Side-chain swaps in a minibinder against TniB

The target was the TniB protein from Rhodobacterales, with this sequence: MTHQAAPPENARHPNSSIAPSGSGKSTAIQRLLRKHPDAEFLSPDRLEADVASFLIPSPATLKSVGLACLSGLGYPLRRERTAMMIWDLVQTHLRSRRVLFLHLDEVQDLHVNRAASERQAVVNTLKSVMQNATWPVGLILSGTTPLKDLVNLDPQLSRRLLPIELAPISAVAHGREIATVLARYAARSELPLASNLAENSDFISRLIHAGADELGLVIETVVAGIEEALLSRATELDADVFRRAFERRAGVPDALNPFVADDWQAIDARLLMQAGDEFAPASGPQTRVR

The starting minibinder was: MRRRKYSKRRATVYVPNEDGEYVETTLTPAEVAERVRRALSSDEPIPPPILMLTDGELEVLEEVLDAVLSFLLEAAPEER

Folding the sequences together gives this model.
Amino acid sequence: MTHQAAPPENARHPNSSIAPSGSGKSTAIQRLLRKHPDAEFLSPDRLEADVASFLIPSPATLKSVGLACLSGLGYPLRRERTAMMIWDLVQTHLRSRRVLFLHLDEVQDLHVNRAASERQAVVNTLKSVMQNATWPVGLILSGTTPLKDLVNLDPQLSRRLLPIELAPISAVAHGREIATVLARYAARSELPLASNLAENSDFISRLIHAGADELGLVIETVVAGIEEALLSRATELDADVFRRAFERRAGVPDALNPFVADDWQAIDARLLMQAGDEFAPASGPQTRVR
Amino acid sequence: MRRRKYSKRRATVYVPNEDGEYVETTLTPAEVAERVRRALSSDEPIPPPILMLTDGELEVLEEVLDAVLSFLLEAAPEER
């Protein structure tokens, strides 16, 4: 068993924070931007901010992204609104908080699998935010999709736009960097790595896949593994700890778990993580021993 | 301009050439910030550089983002 006989937490991932809307997690890009010494980022304690940084929800629609922005601006809606009205409110609240730059992270969900007319609606909305006659706002867009196609749809997007394109990571190209990240995070938590874990190319490949080939999600997966080890009082960080952390997050059996399944490359880790979040796990049975 | 010393390590970016086509190159954090400055200062809409984060070296990425955000804040209209 991975836990002592009397587990203290609920059926969900251990949570020392309140469960706010919008997932509550930070991406690598958000974290790096927030390290800037002079930029003031939007927070509940502040009337004004230089930058408002939001993670685009998945699945993303023009309406759902606008709702996430409004909630982050401190104005969660209680009534149904059209996407047009939502984005008018977003612009109003960007102005009232005197936001200079709106950062939208993981924009690939706005772009992927969309008809040309829907992509144009997203572009038109972003353009209206940047070209608001009263309070124009600059945009920082980051995601894994090729952003030159978005920029090319309308040259006027180029004016106050900073696109940050995150290429998918792979074990072939980035395995050593990910192994270094794993070792660094474990060391900061004073948690020894199991013998040769960081040098195990199969494990590193599974870790990258479990994070859907995205640096930010891989880092979150590393953090989740470390949290699982600490909560279960493991003496070292090993692959079984990561298997348990993924099971807790996604609520899936071993056959669908990237850290143990033989056919792990066929597993859609992003889809499983999204399903686990949407349908919060009920009190489920313990996983099999082994 | 910021007084912070940025490393001379290079990040991968796409920058537009004279024909407006994006080409891959490597630039230091200061060079990226200068490219952003030029794009914002132009009278015509010039495509911005695209930061290409293909490497896992977080320190260079952090410096690039720091340099670019410092410039964007300086270039913002009026106060703040």

Every structure and binding outcome described here was computed rather than measured.

Asp55Ala in the binder was predicted to strengthen binding, and this variant became the incumbent, the design to build on and beat. The loop aspartate had only grazed target His174, whereas alanine rested against target Glu177. Removing a negative charge beside that glutamate probably helped, even though binder Thr54 lost its backbone hydrogen bond to His174.

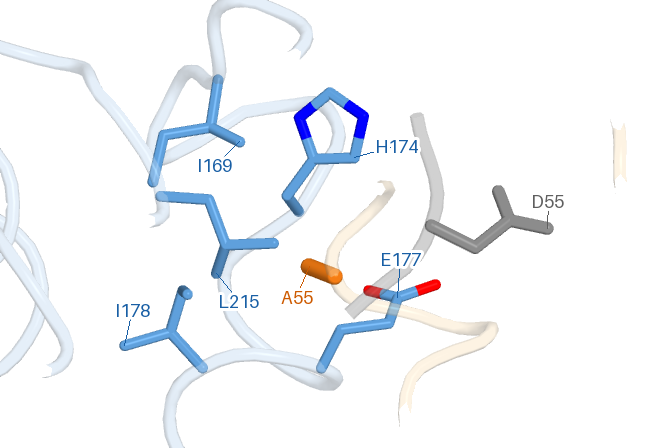
Asp55Ala is shown near target His174, Glu177 and Ile178, with the old side chain gray, the new one orange and target residues blue. These views use one predicted model apiece and draw its polar contacts as dashes; the discussion ignores those that don't recur across predictions.

Pro45Leu + Pro48Ile was far inferior to the incumbent by the score. In a binder loop, Pro45 had lain against target Pro155, and Pro48 against target Ser158 and Pro163. The variant could not be placed reliably on the target. Proline restricts the backbone, so either ring may have held the loop in shape.

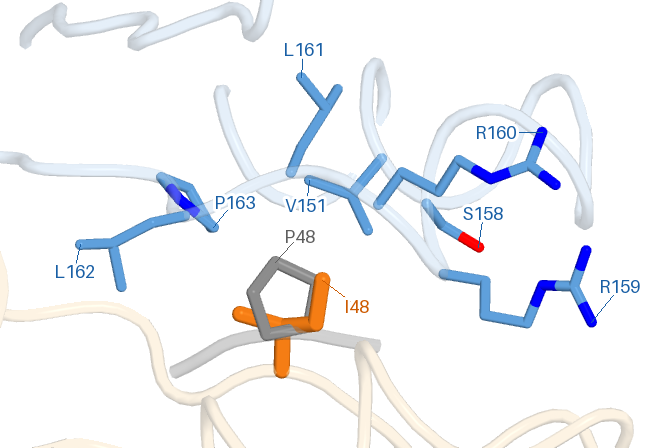
Pro48Ile is shown with target Val151, Ser158 and Pro163.

With Pro47Arg + Leu53Ala, predicted affinity was much higher, and both swaps were kept. Binder Pro47 had scarcely reached target Ser158, while arginine extended from the loop to hydrogen-bond with target Asn152. On the binder strand, Ala53 gave up leucine's contacts with target Ile29, Leu32 and Leu215, but still touched Leu166 and kept the backbone hydrogen bonds to Glu165 and Ala167. The gain could have come from the new polar contact, a less crowded strand, or both.

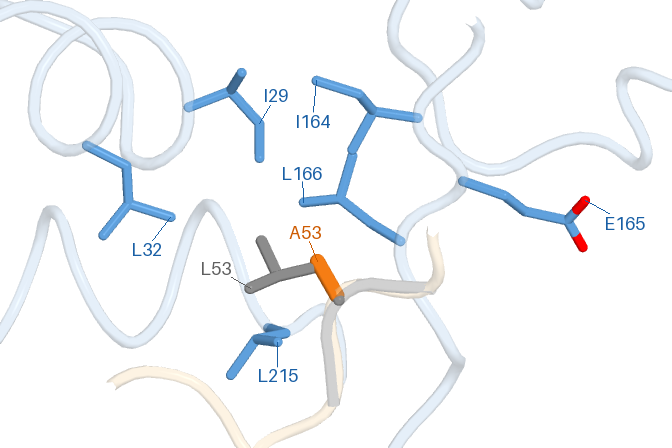
Leu53Ala is shown among target Ile29, Leu32, Leu166 and Leu215.

Leu40Ala + Glu62Asp was predicted to impair binding severely. Leu40, in the binder's first helix, had leaned on target Arg160, and alanine made no lasting contact. In the second helix, Asp62 retained the salt bridge to target Lys35 but lost the one to Arg188. Aspartate is one carbon shorter than glutamate and perhaps could not reach both partners, though its share of the loss was not isolated.

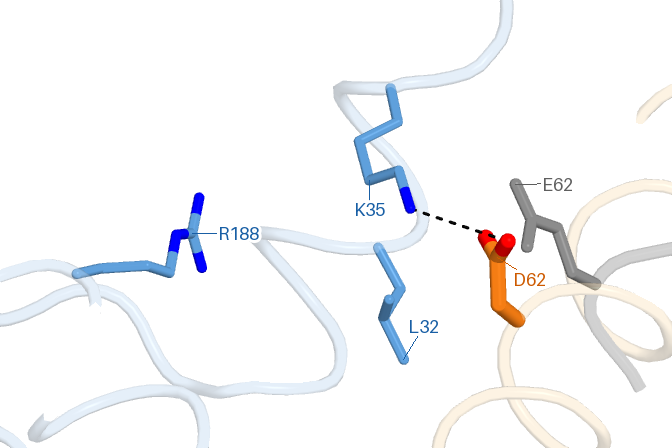
Glu62Asp is shown with target Leu32, Lys35 and Arg188.

Predicted affinity was far lower for Asp43Gln + Pro49Ile. In the binder loop, Asp43 had formed a backbone hydrogen bond with target Arg159, and Pro49 had just brushed target Pro163. No dependable binding arrangement emerged for the variant. Those modest contacts did not explain so large a loss, which may have reflected a change in loop shape.

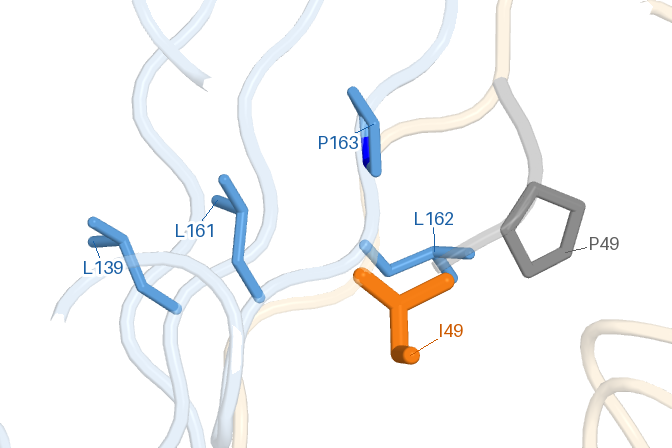
Pro49Ile is overlaid on the incumbent's pose beside target Leu161, Leu162 and Pro163.

Ile50Val + Arg80Val was predicted to weaken binding greatly. On the binder strand, valine preserved isoleucine's contacts with target Lys148 and Pro163. The binder's terminal arginine had formed a salt bridge with target Asp50, hydrogen-bonded to Arg98 and lain against Leu100 and Trp135, and valine did none of this. That made position 80 the likelier cause, although the smaller side chain at 50 could also have mattered.

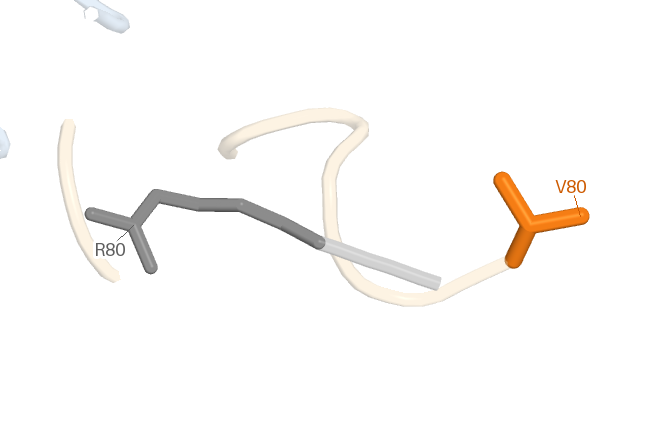
Arg80Val is shown with the earlier binder overlaid on the variant's pose.

By the score, Leu58Gln + Ser70Ala was markedly inferior. Both sites lay in the binder's second helix. Leu58 had nestled against target Val181 and Ile219, a hydrophobic patch presumably ill suited to polar glutamine, which only skimmed target Leu32. Ala70 kept a backbone hydrogen bond with target His36 but lacked the hydroxyl for serine's side-chain bond. Either loss could have been costly.

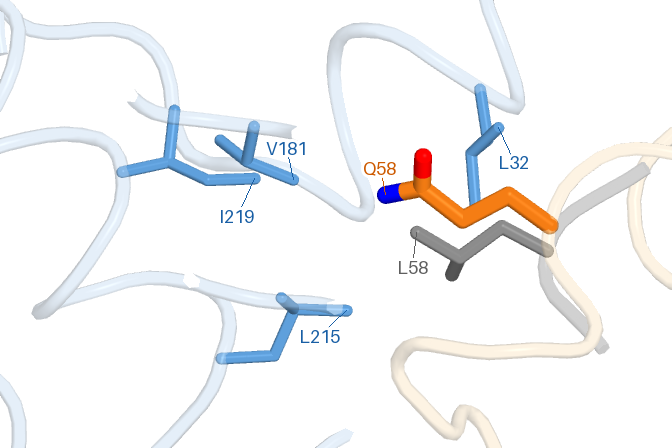
Leu58Gln is shown with target Leu32, Val181 and Ile219.

Ala55Met + Leu73Pro gave a much lower predicted affinity. Methionine broadened the binder loop's contacts from target Glu177 and Ile178 to include Ile169, His174 and Leu215. Proline lost leucine's packing against target Ala39 and Asp50 and, lacking a backbone amide hydrogen, may have distorted the binder's second helix. The pairing left methionine's own effect unknown.

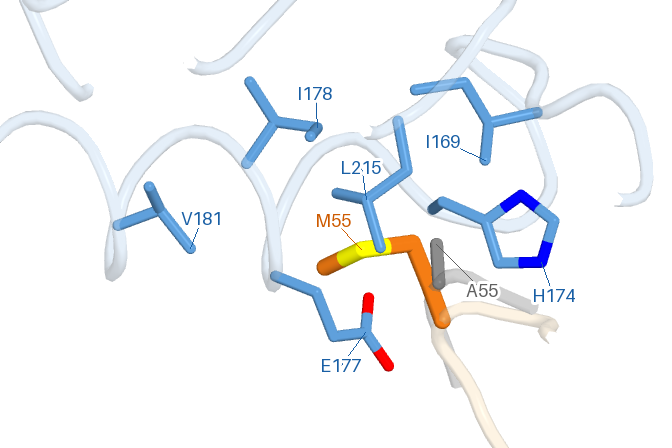
Ala55Met is shown among target Ile169, His174, Glu177, Ile178 and Leu215.

Pro48Thr + Leu51His was predicted to impair binding sharply. Binder Pro48 had touched target Ser158, Leu161 and Pro163. On the binder strand, Leu51 had covered target Leu162 and Ile164 while its backbone paired with Pro163 and Glu165. The variant's position on the target was uncertain, plausibly because polar side chains suited one or both of these largely nonpolar sites poorly.

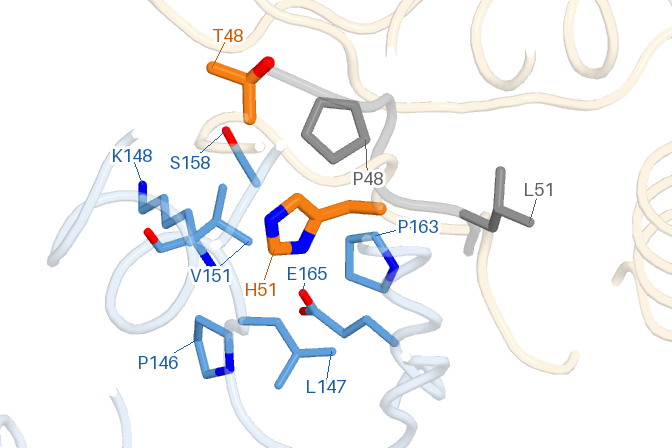
Pro48Thr + Leu51His is overlaid on the incumbent's pose near target Ser158, Pro163 and Glu165.

The single swap Ala53Phe was far inferior by the score. Like alanine, phenylalanine touched target Leu166 and maintained the strand's backbone bonds to Glu165 and Ala167, so the ring gained no new partner. Elsewhere, binder Met52 lost contact with target Ala167, and binder Glu62 lost its salt bridge to target Arg188. The added bulk may have shifted how the binder sat.

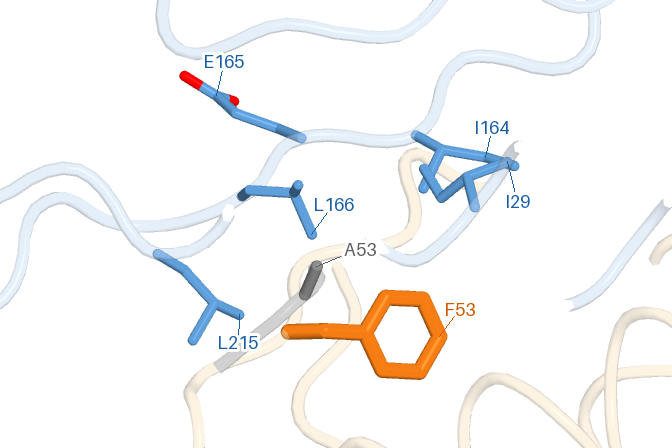
Ala53Phe is shown with target Ile29, Ile164, Leu166 and Leu215.

For Arg4Met + Leu51Asn, binding was predicted to weaken drastically. Arg4, in a binder loop, had touched target Pro37 and formed a salt bridge with Asp38, which neutral methionine could not supply. Asparagine put a polar group where the strand's leucine had met target Leu162 and Ile164. As with histidine at 51, no trustworthy placement resulted, suggesting a need for a hydrophobic residue there, although neither swap was tested alone.

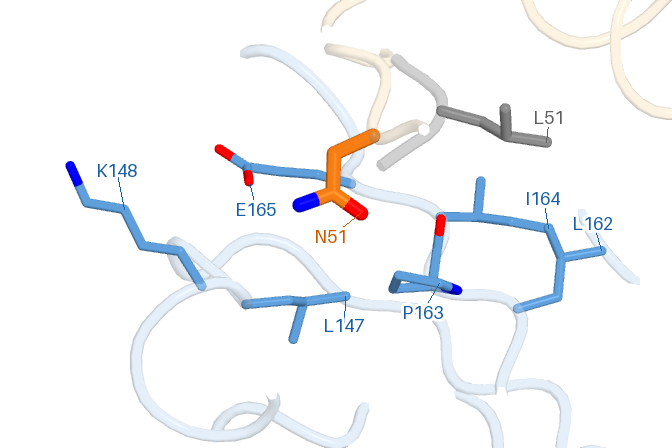
Leu51Asn is overlaid on the incumbent's pose beside target Leu162, Pro163 and Ile164.

Leu40His + Pro77Arg was predicted to improve binding and became the incumbent. In the binder's first helix, histidine traded leucine's packing against target Arg160 for a backbone hydrogen bond with Arg159. In the second, Pro77 had hardly met target Leu100, whereas arginine formed a salt bridge with target Asp50 and a hydrogen bond to the backbone of Asp38. A positive charge plausibly suited this acidic patch, but either swap could have contributed.

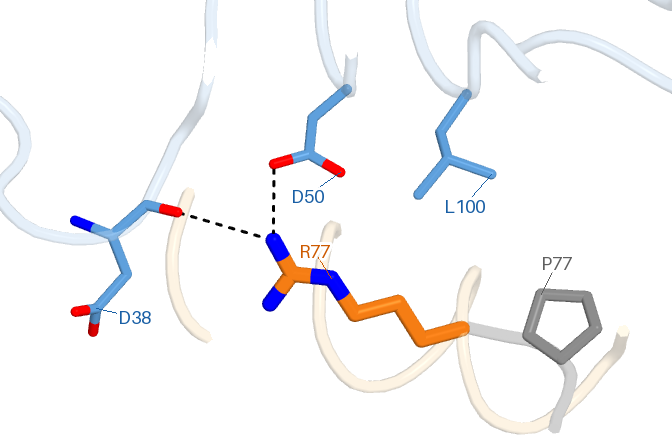
Pro77Arg is shown with target Asp38, Asp50 and Leu100.

Gly20Asp left predicted affinity essentially unchanged, so the incumbent stayed. The glycine, in the binder's second strand, had made only glancing contact with target Asn152, and aspartate found no consistent partner. The position was probably too peripheral to matter much.

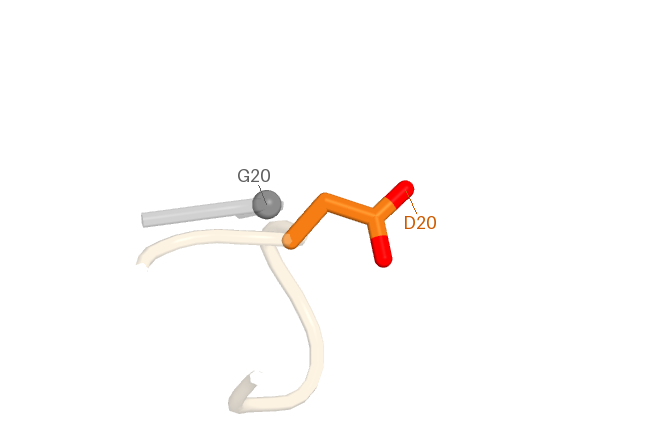
Gly20Asp is shown with no target residue close enough to draw.

With Glu62Tyr, predicted affinity was lower. Tyrosine, on the binder's second helix, lay against target Lys35 and hydrogen-bonded to its backbone, but glutamate's salt bridges to Lys35 and Arg188 disappeared, as did its contact with Leu32. Taken with the aspartate variant, this suggested that both negative charge and reach mattered here.

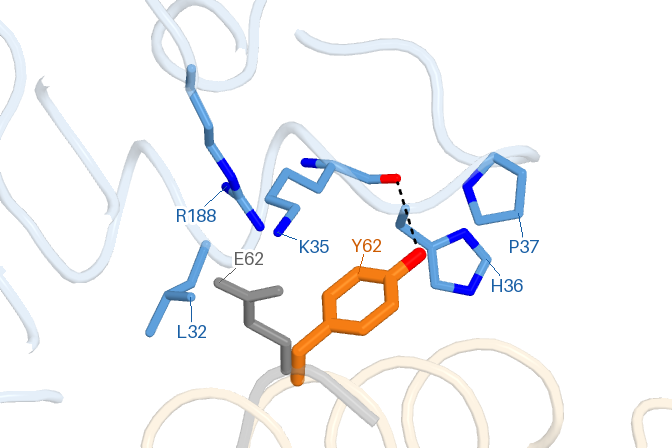
Glu62Tyr is shown with target Leu32, Lys35 and Arg188.

The best design overall carried Leu40His + Pro47Arg + Leu53Ala + Asp55Ala + Pro77Arg. It was far superior to the start by the score, and its interface was confidently predicted. Its sequence was: MRRRKYSKRRATVYVPNEDGEYVETTLTPAEVAERVRRAHSSDEPIRPPILMATAGELEVLEEVLDAVLSFLLEAAREER

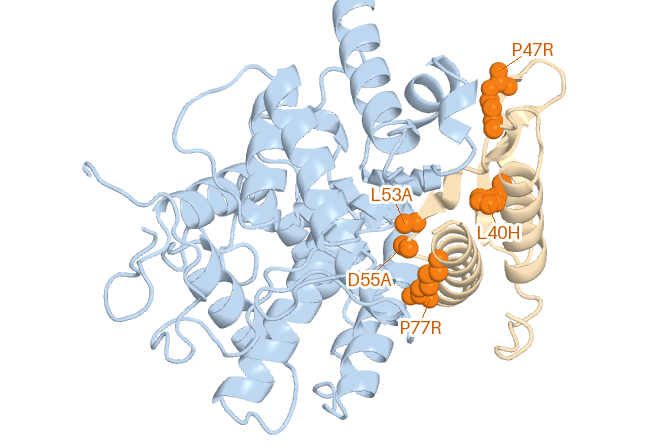
The final complex is shown with the target pale blue, the binder pale orange and side chains that differ from the start as orange spheres.

The predictions favored a binder whose strand paired with the target backbone from Pro163 to Ala167, with hydrophobic leucine at binder position 51, a small residue at 53 and alanine over aspartate at nearby 55. Along the binder's second helix, they favored leucine at 58 against target Val181, and glutamate at 62 bridging target Lys35 and Arg188. Binder leucines 65, 69 and 72 added packing but were never varied. Arginines at binder positions 47, 77 and 80 appeared to suit target Asn152 and the region around Asp50 and Leu100.

The predictions disfavored a bulky ring at binder position 53 and a neutral aromatic at 62. With less certainty, because the swaps came in pairs, they also disfavored polar residues at 51 or 58, a shorter acid at 62, proline at 73, valine at 80, and replacing the loop prolines at 45, 48 and 49.